Q: The target is bacterial exodeoxyribonuclease 7 small subunit: MTKKMLYAEAYEELQLLVSELENGEITVDELADKVKRAAQLIRFCKEKLHSTELEVNMVLKELGDTPKTASEGLPEDRGGLSSDFET

The starting nanobody, numbered sequentially along its chain, is: QVQLVESGGGLVRPGGSLRLSCAASGSTSRIVAMGWYRQAPGKQRELVARIYSDDYITYADSVKGRFTISRDNAKNAVYLQMNSLKPEDTAVYYCNAIRIRGGRLDYWGQGTQVTVSS

Co-folded model of the target and the binder:
């Protein structure tokens, strides 16, 4: 898989793979390889969405409401995401 | 819309080679895959080879090792190098492009005849 993949490209390829399955364009012999490909695309999409969510939340904090003192007593930053590897 | 123009078909002896070309024009952004289908008389159209926008490639089992699909992004073109041709490869070959817009949209060329005969 190339390093230049965009989220939109991966999502569209995944939608095409689903269509190929629905239209009977995947043989039993190809199925394992196509499932592995779909899993790779799904994993990429999930990782991209998660990293984008983190970046957006950081930008929103910078823009929206940073009287720095209001939240310093509870710096909850990184710790709250310790278990999201499971998702 | 997308227009597809195929070329390169013809008559060839078994064991010979042909190279098919397909040029895409019109609104060609966001094409997720391009490829080749073929249809022999009295048979259903079948996928021969497909190349996805990230260069992932699939081939029908009957052509693996003999056919090679490639792409030129600058020209919005795909090519099918067909080696070791057999009489059973005789068909009309259609270029296909696929876009996803809320659903799958297929675009087709008019086809080019490939005939493999001694």
């Amino acid at each position: 898989m190339t390093k230049k993949m965009l989220y939109a490209e991966a999502y569209e390829e995944l939608q095409l793979l689903v269509s190929e399955l629905e239209n009977g364009e995947i043989t039993v012999d190809e199925l394992a390889d196509k499932v592995k490909r779909a899993a790779q695309l799904i994993r990429f999409c999930k990782e991209k969405l998660h990293s984008t969510e983190l970046e957006v939340n950081m930008v929103l904090k910078e823009l929206g409401d940073t009287p720095k003192t209001a939240s310093e007593g509870l710096p909850e930053d990184r710790g709250g995401l310790s278990s999201d590897f499971e998702t | 819309q997308v227009q597809l123009v195929e070329s390169g078909g013809g008559l060839v002896r078994p064991g010979g080679s042909l190279r098919l070309s397909c040029a895409a024009s019109g609104s060609t952004s966001r094409i997720v895959a391009m490829g080749w289908y073929r249809q022999a008389p009295g048979k259903q159209r079948e996928l021969v080879a497909r190349i996805y926008s990230d260069d992932y490639i699939t081939y029908a089992d009957s052509v693996k090792g003999r056919f090679t699909i490639s792409r030129d992004n600058a020209k919005n073109a795909v090519y099918l190098q067909m080696n070791s041709l057999k009489p059973e490869d005789t068909a009309v070959y259609y270029c296909n492009a696929i876009r996803i817009r809320g659903g799958r949209l297929d675009y087709w060329g008019q086809g080019t005849q490939v005939t493999v005969s001694s």

A: All structures and outcomes here are computed predictions about the binding interface, not measurements.

Q: What does the nanobody's R50Q+R104G trial do?

A: It is predicted to be very harmful. Arg50 in CDR2 forms salt bridges with target Glu20 and Glu25, while Arg104 in CDR3 pairs with target Glu25, hydrogen-bonds to Ser19 and lies against Leu16. The variant has no reliable pose, plausibly because glutamine and glycine offer this acidic patch no positive charge.

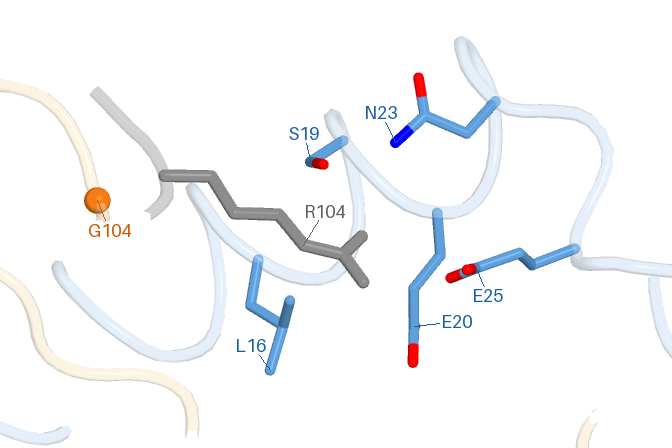
R104G near target Leu16, Ser19 and Glu25, with the old side chain gray, the new residue orange and target residues blue. In every panel, a dashed line is a polar contact in that particular model; some don't hold up in repeat predictions, and the text doesn't count them.

Q: What about R50K+Y56T, both in CDR2?

A: Predicted affinity is far lower than the starting design's. Lysine keeps the charge but may not reproduce arginine's salt-bridge geometry, and threonine lacks the ring that rests on target Arg37. With no dependable pose, either could be responsible.

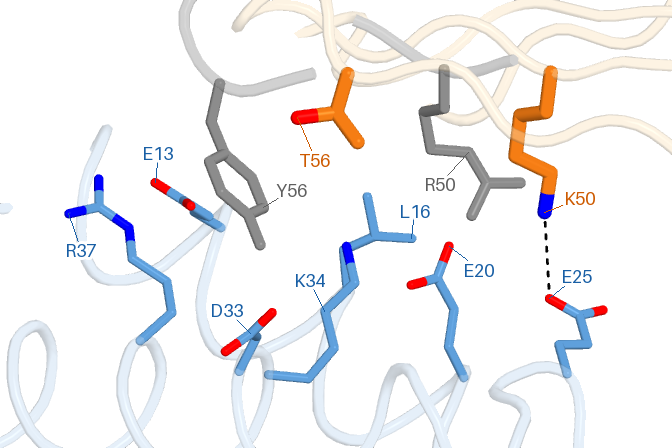
R50K+Y56T beside target Glu20, Glu25 and Arg37.

Q: And V32T in CDR1 with D54W in CDR2?

A: The pair is expected to help and becomes the incumbent. Val32 lies against target Glu12 and Glu13, whereas the similarly sized Thr32 hydrogen-bonds to Glu12. Trp54 gives up aspartate's salt bridge to target Arg37, but removes a negative charge near Glu13 and spreads across Met5, Glu9, Glu12 and Glu13. Together these gains seem to outweigh the losses, which include the links from binder Tyr37 and Arg50 to target Glu25.

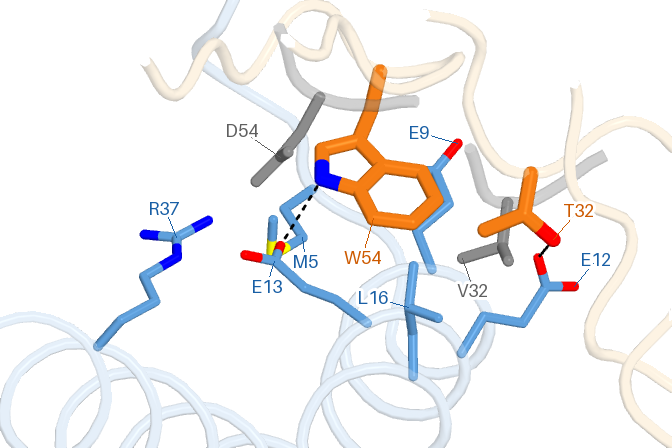
V32T+D54W among target Met5, Glu9, Glu12 and Glu13.

Q: How does Y56F+R104S fare on that incumbent?

A: It is expected to hurt badly, and no convincing pose emerges. Phenylalanine keeps the ring that meets target Glu13 and Arg37, losing only a hydroxyl. Serine cannot replace Arg104's salt bridge to target Glu25, which makes it the likelier cause.

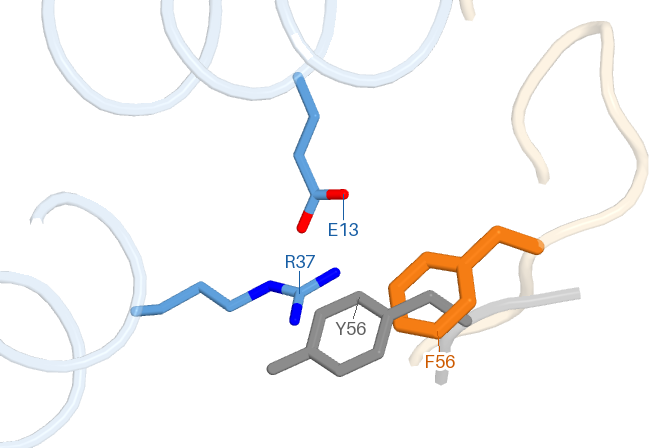
Y56F next to target Glu13 and Arg37.

Q: What if the pair is W54K+Y56F?

A: This too is predicted to be very harmful. Lysine replaces the broad ring covering target Met5 and nearby glutamates, and binder position 56 again loses its hydroxyl. A positive charge might seem suited to those glutamates, but there is no trustworthy pose to explain the result.

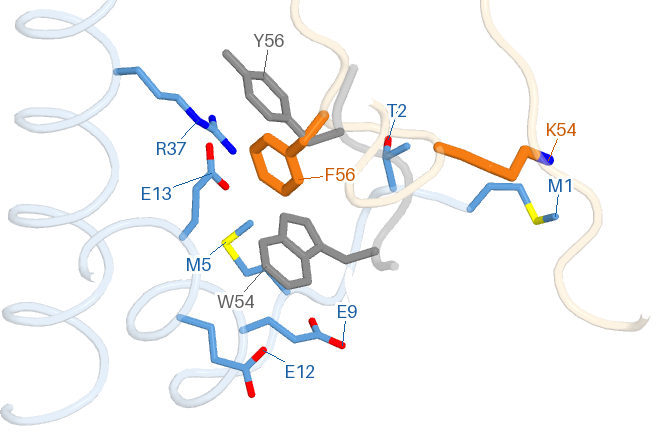
W54K+Y56F with target Met5, Glu9, Glu13 and Arg37.

Q: What comes of R50K+R104T?

A: Predicted affinity falls steeply. Both binder arginines touch target Leu16, with Arg50 bridging to Glu20 and Arg104 to Glu25. The variant cannot be placed reliably, suggesting that lysine and threonine together lack the reach and charge this patch needs.

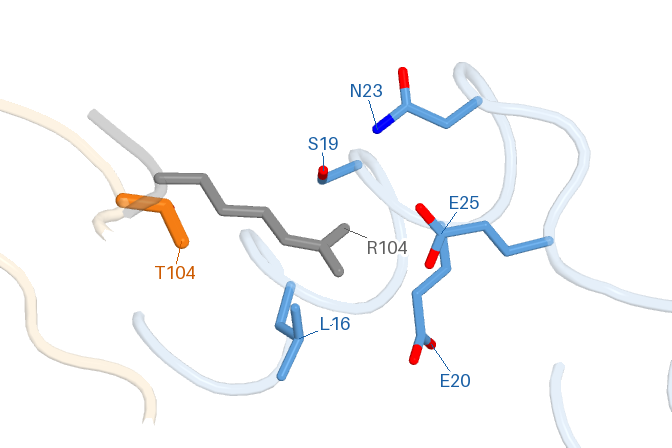
R104T near target Leu16, Ser19 and Glu25.

Q: How about Y52F+I100T?

A: It is expected to hurt. Tyr52 in CDR2 sits against target Glu13 and Leu16, and Ile100 in CDR3 against Glu12, Gln15 and Leu16. One mutation removes a hydroxyl and the other trims a hydrophobic side chain, but the uncertain pose leaves their effects unresolved.

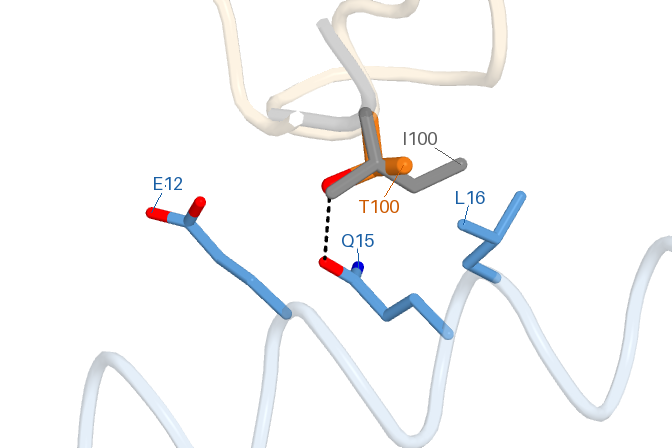
I100T beside target Glu12, Gln15 and Leu16.

Q: And Y52I+D55W, within CDR2?

A: Predicted affinity is lower, again without a settled pose. Binder Asp55 has no steady contact to lose, so replacing Tyr52's flat ring against target Glu13 and Leu16 may be the cost, though tryptophan's bulk could also interfere.

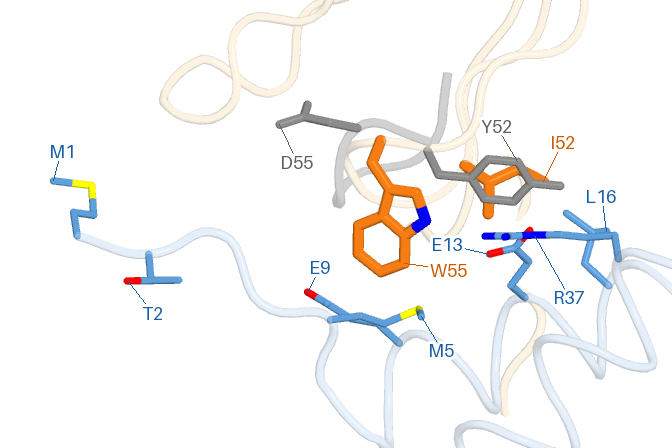
Y52I+D55W with target Met5, Glu13, Leu16 and Arg37.

Q: What does Y56K+I100L do?

A: It is predicted to be harmful. Lys56 trades ring contacts with target Glu13 and Arg37 for a probably repulsive position near Lys34. Leu100 still touches target Glu12 and Gln15 but leaves Leu16.

The nanobody also shifts. Its Tyr37 and Arg50 regain target Glu25, and its Trp54 gains Leu16 while losing Glu9. Meanwhile binder Tyr52 comes away from Glu13 and binder Arg104 from Leu16, so the recovered contacts apparently do not compensate.

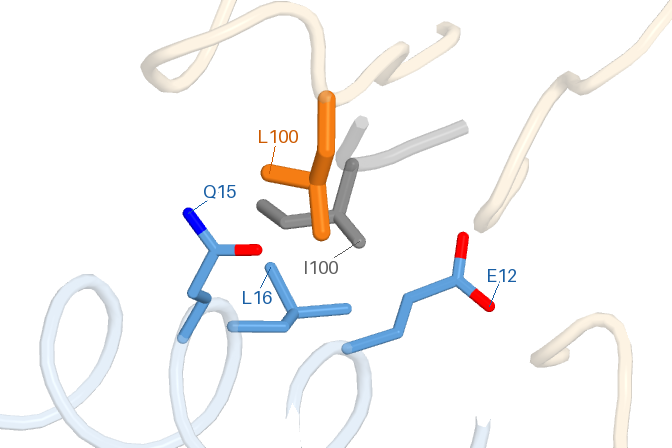
I100L near target Glu12, Gln15 and Leu16.

Q: What happens with D55F+I100T?

A: Predicted affinity is higher, making this the incumbent. Thr100 keeps isoleucine's contact with target Leu16 and adds a hydrogen bond to the backbone of Glu12. Binder position 55 has no steady contact before or after, while Trp54 now reaches target Lys4. The new hydrogen bond is a plausible reason, but I100T also appears in the unfavorable pair with Y52F, so its benefit is not isolated.

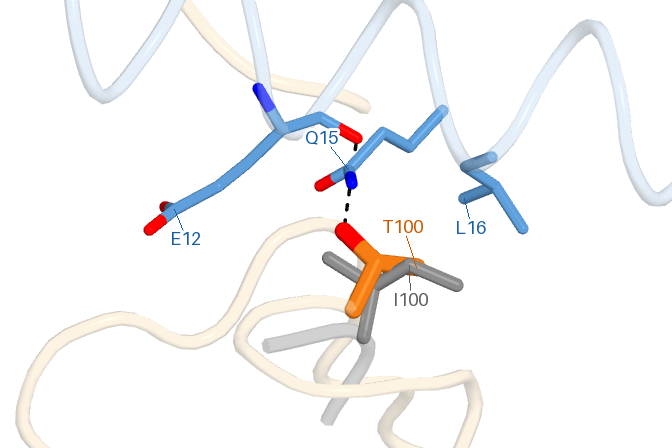
I100T alongside target Glu12, Gln15 and Leu16.

Q: From there, what about Y56L+R104M?

A: It is expected to hurt greatly, with no reliable pose. Binder Tyr56 now hydrogen-bonds to target Asp33 and lies against Lys34 and Arg37. Leucine and methionine offer hydrophobic surface, but cannot supply that bond or Arg104's salt bridge to target Glu25.

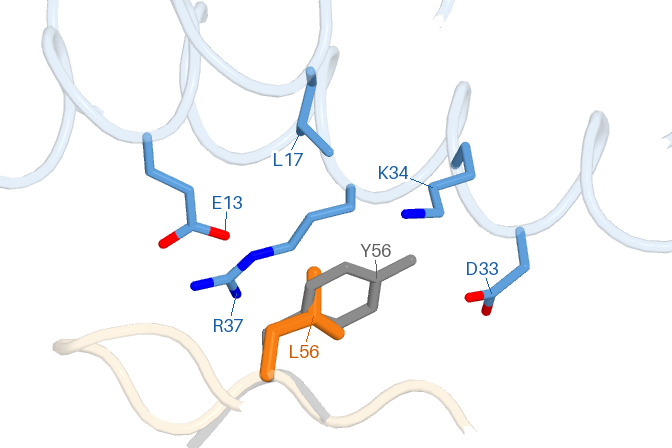
Y56L beside target Asp33, Lys34 and Arg37.

Q: How does T32W+Y56R turn out?

A: Predicted affinity is much lower. Binder Thr32 nestles against target Glu12, Glu13 and Leu16, where tryptophan may not fit. Arg56 would bring positive charge toward target Lys34 and Arg37. Both explanations are inferences, since the variant's placement is uncertain.

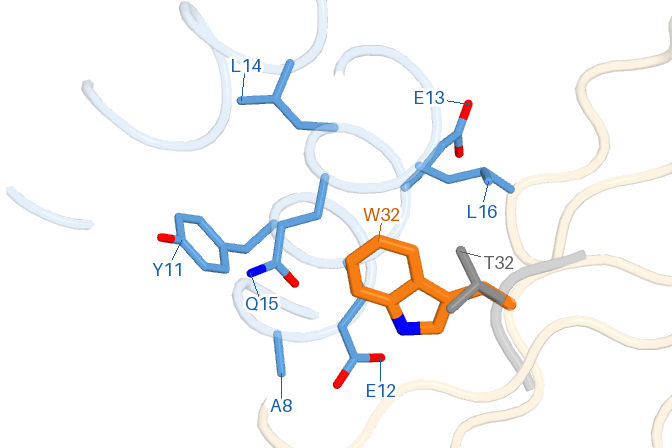
T32W among target Glu12, Glu13 and Leu16.

Q: And W54Q+R104N?

A: The pair is predicted to be very harmful, leaving no dependable pose. Glutamine removes the ring that now covers target Lys3, Lys4 and Met5 and hydrogen-bonds to Glu9. Asparagine is neutral and probably too short to span target Leu16, Ser19 and Glu25 as Arg104 does.

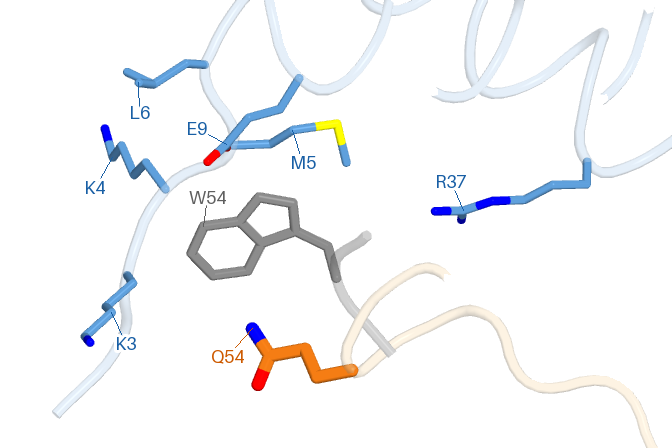
W54Q near target Lys3, Lys4, Met5 and Glu9.

Q: What is the effect of S53K+R104F?

A: A large drop in affinity is predicted. Ser53 in CDR2 only grazes target Glu9 and Glu13. Putting a positive charge there apparently cannot offset losing Arg104's charge and hydrogen bonding, and may itself crowd the site; the pose is too uncertain to tell.

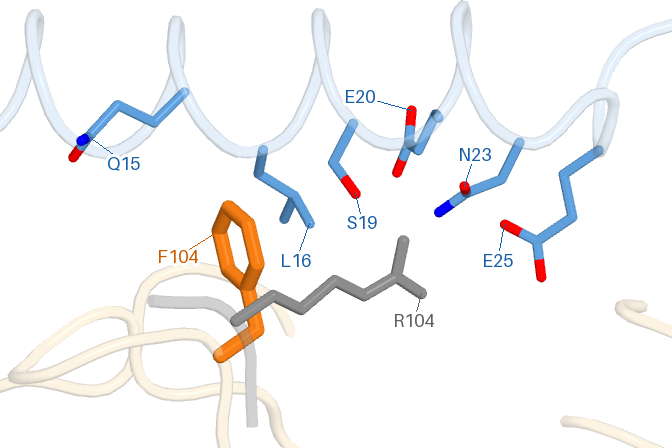
R104F with target Leu16, Ser19 and Glu25.

Q: How about W54E+F55D?

A: It is predicted to be helpful and becomes the incumbent. Glu54 has no steady target contact in place of tryptophan's broad coverage, and the restored Asp55 just brushes target Arg37. Elsewhere, binder Ser53 gains a hydrogen bond to Arg37 and binder Arg30 meets Glu9. Binder Thr32 leaves Glu13, and framework Asp61 no longer sits near the like charge of target Asp29. The mutated residues' own contacts do not explain the gain, which may come from these adjustments.

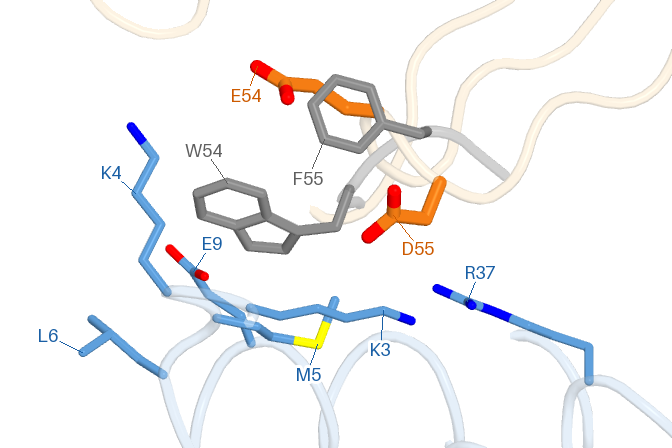
W54E+F55D with target Lys4, Met5, Glu9 and Arg37.

Q: What does T32W+D55S do to that design?

A: It is expected to hurt severely, and no clear pose results. Binder Asp55 has little contact to lose, whereas Thr32 rests against target Glu12 and Leu16, so crowding by tryptophan is again a reasonable suspicion.

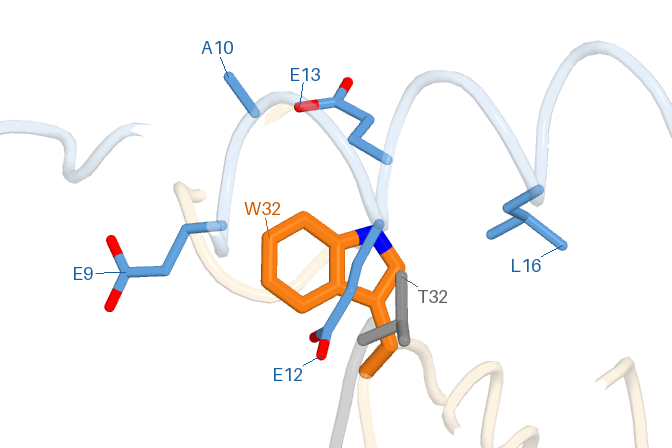
T32W beside target Glu12, Glu13 and Leu16.

Q: And T32V+Y56R?

A: Predicted affinity is far lower, with no reliable placement. Valine restores the starting residue at binder position 32, keeping the size but dropping the hydroxyl. Arginine replaces the tyrosine that bonds to target Asp33 and leans on Arg37, where charge repulsion may add to the loss.

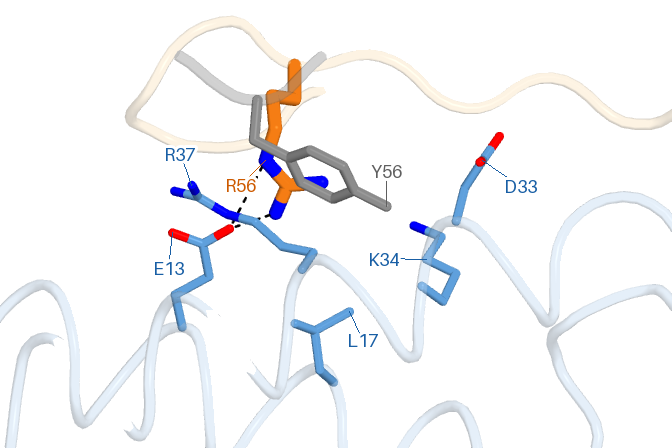
Y56R near target Asp33, Lys34 and Arg37.

Q: Which design comes out best overall?

A: The incumbent formed by W54E+F55D, which differs from the start by V32T+D54E+I100T. Its predicted affinity is far higher than the starting design's, and its interface is modelled with moderate confidence.

Its sequence is: QVQLVESGGGLVRPGGSLRLSCAASGSTSRITAMGWYRQAPGKQRELVARIYSEDYITYADSVKGRFTISRDNAKNAVYLQMNSLKPEDTAVYYCNAIRTRGGRLDYWGQGTQVTVSS

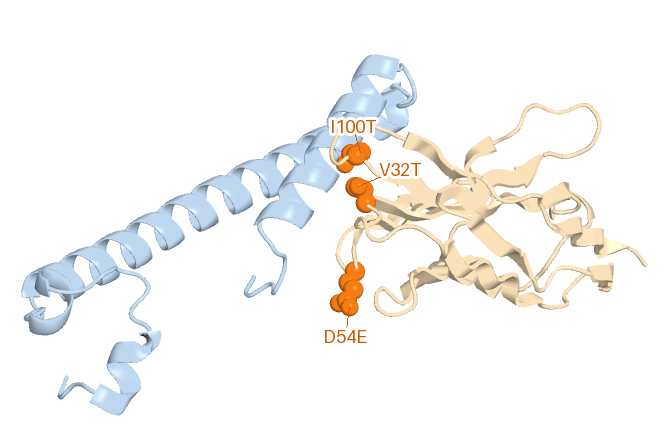
The whole final complex, with the target pale blue, the binder pale orange and side chains that differ from the start as orange spheres.

Q: What does this target want from a binder?

A: The predictions favor arginines facing its glutamates: binder Arg30 at Glu12, Arg50 at Glu20 and Arg104 at Glu25. They also favor surrounding target Leu16 with binder Thr32, Tyr52, Ile98, Thr100 and Arg104. Tyrosine suits binder positions 52 and 56 by combining a ring with hydrogen bonds, from Tyr52 to target Glu20 and Lys34 and from Tyr56 to target Asp33. Small, polar threonine suits positions 32 and 100, while 54 and 55 need little direct contact.

The predictions disfavor replacing binder Arg50, Arg104 or either of those tyrosines, putting tryptophan at 32, or placing positive charge at 56 beside target Lys34 and Arg37. Because every trial changes two residues, these preferences for single positions remain inferences.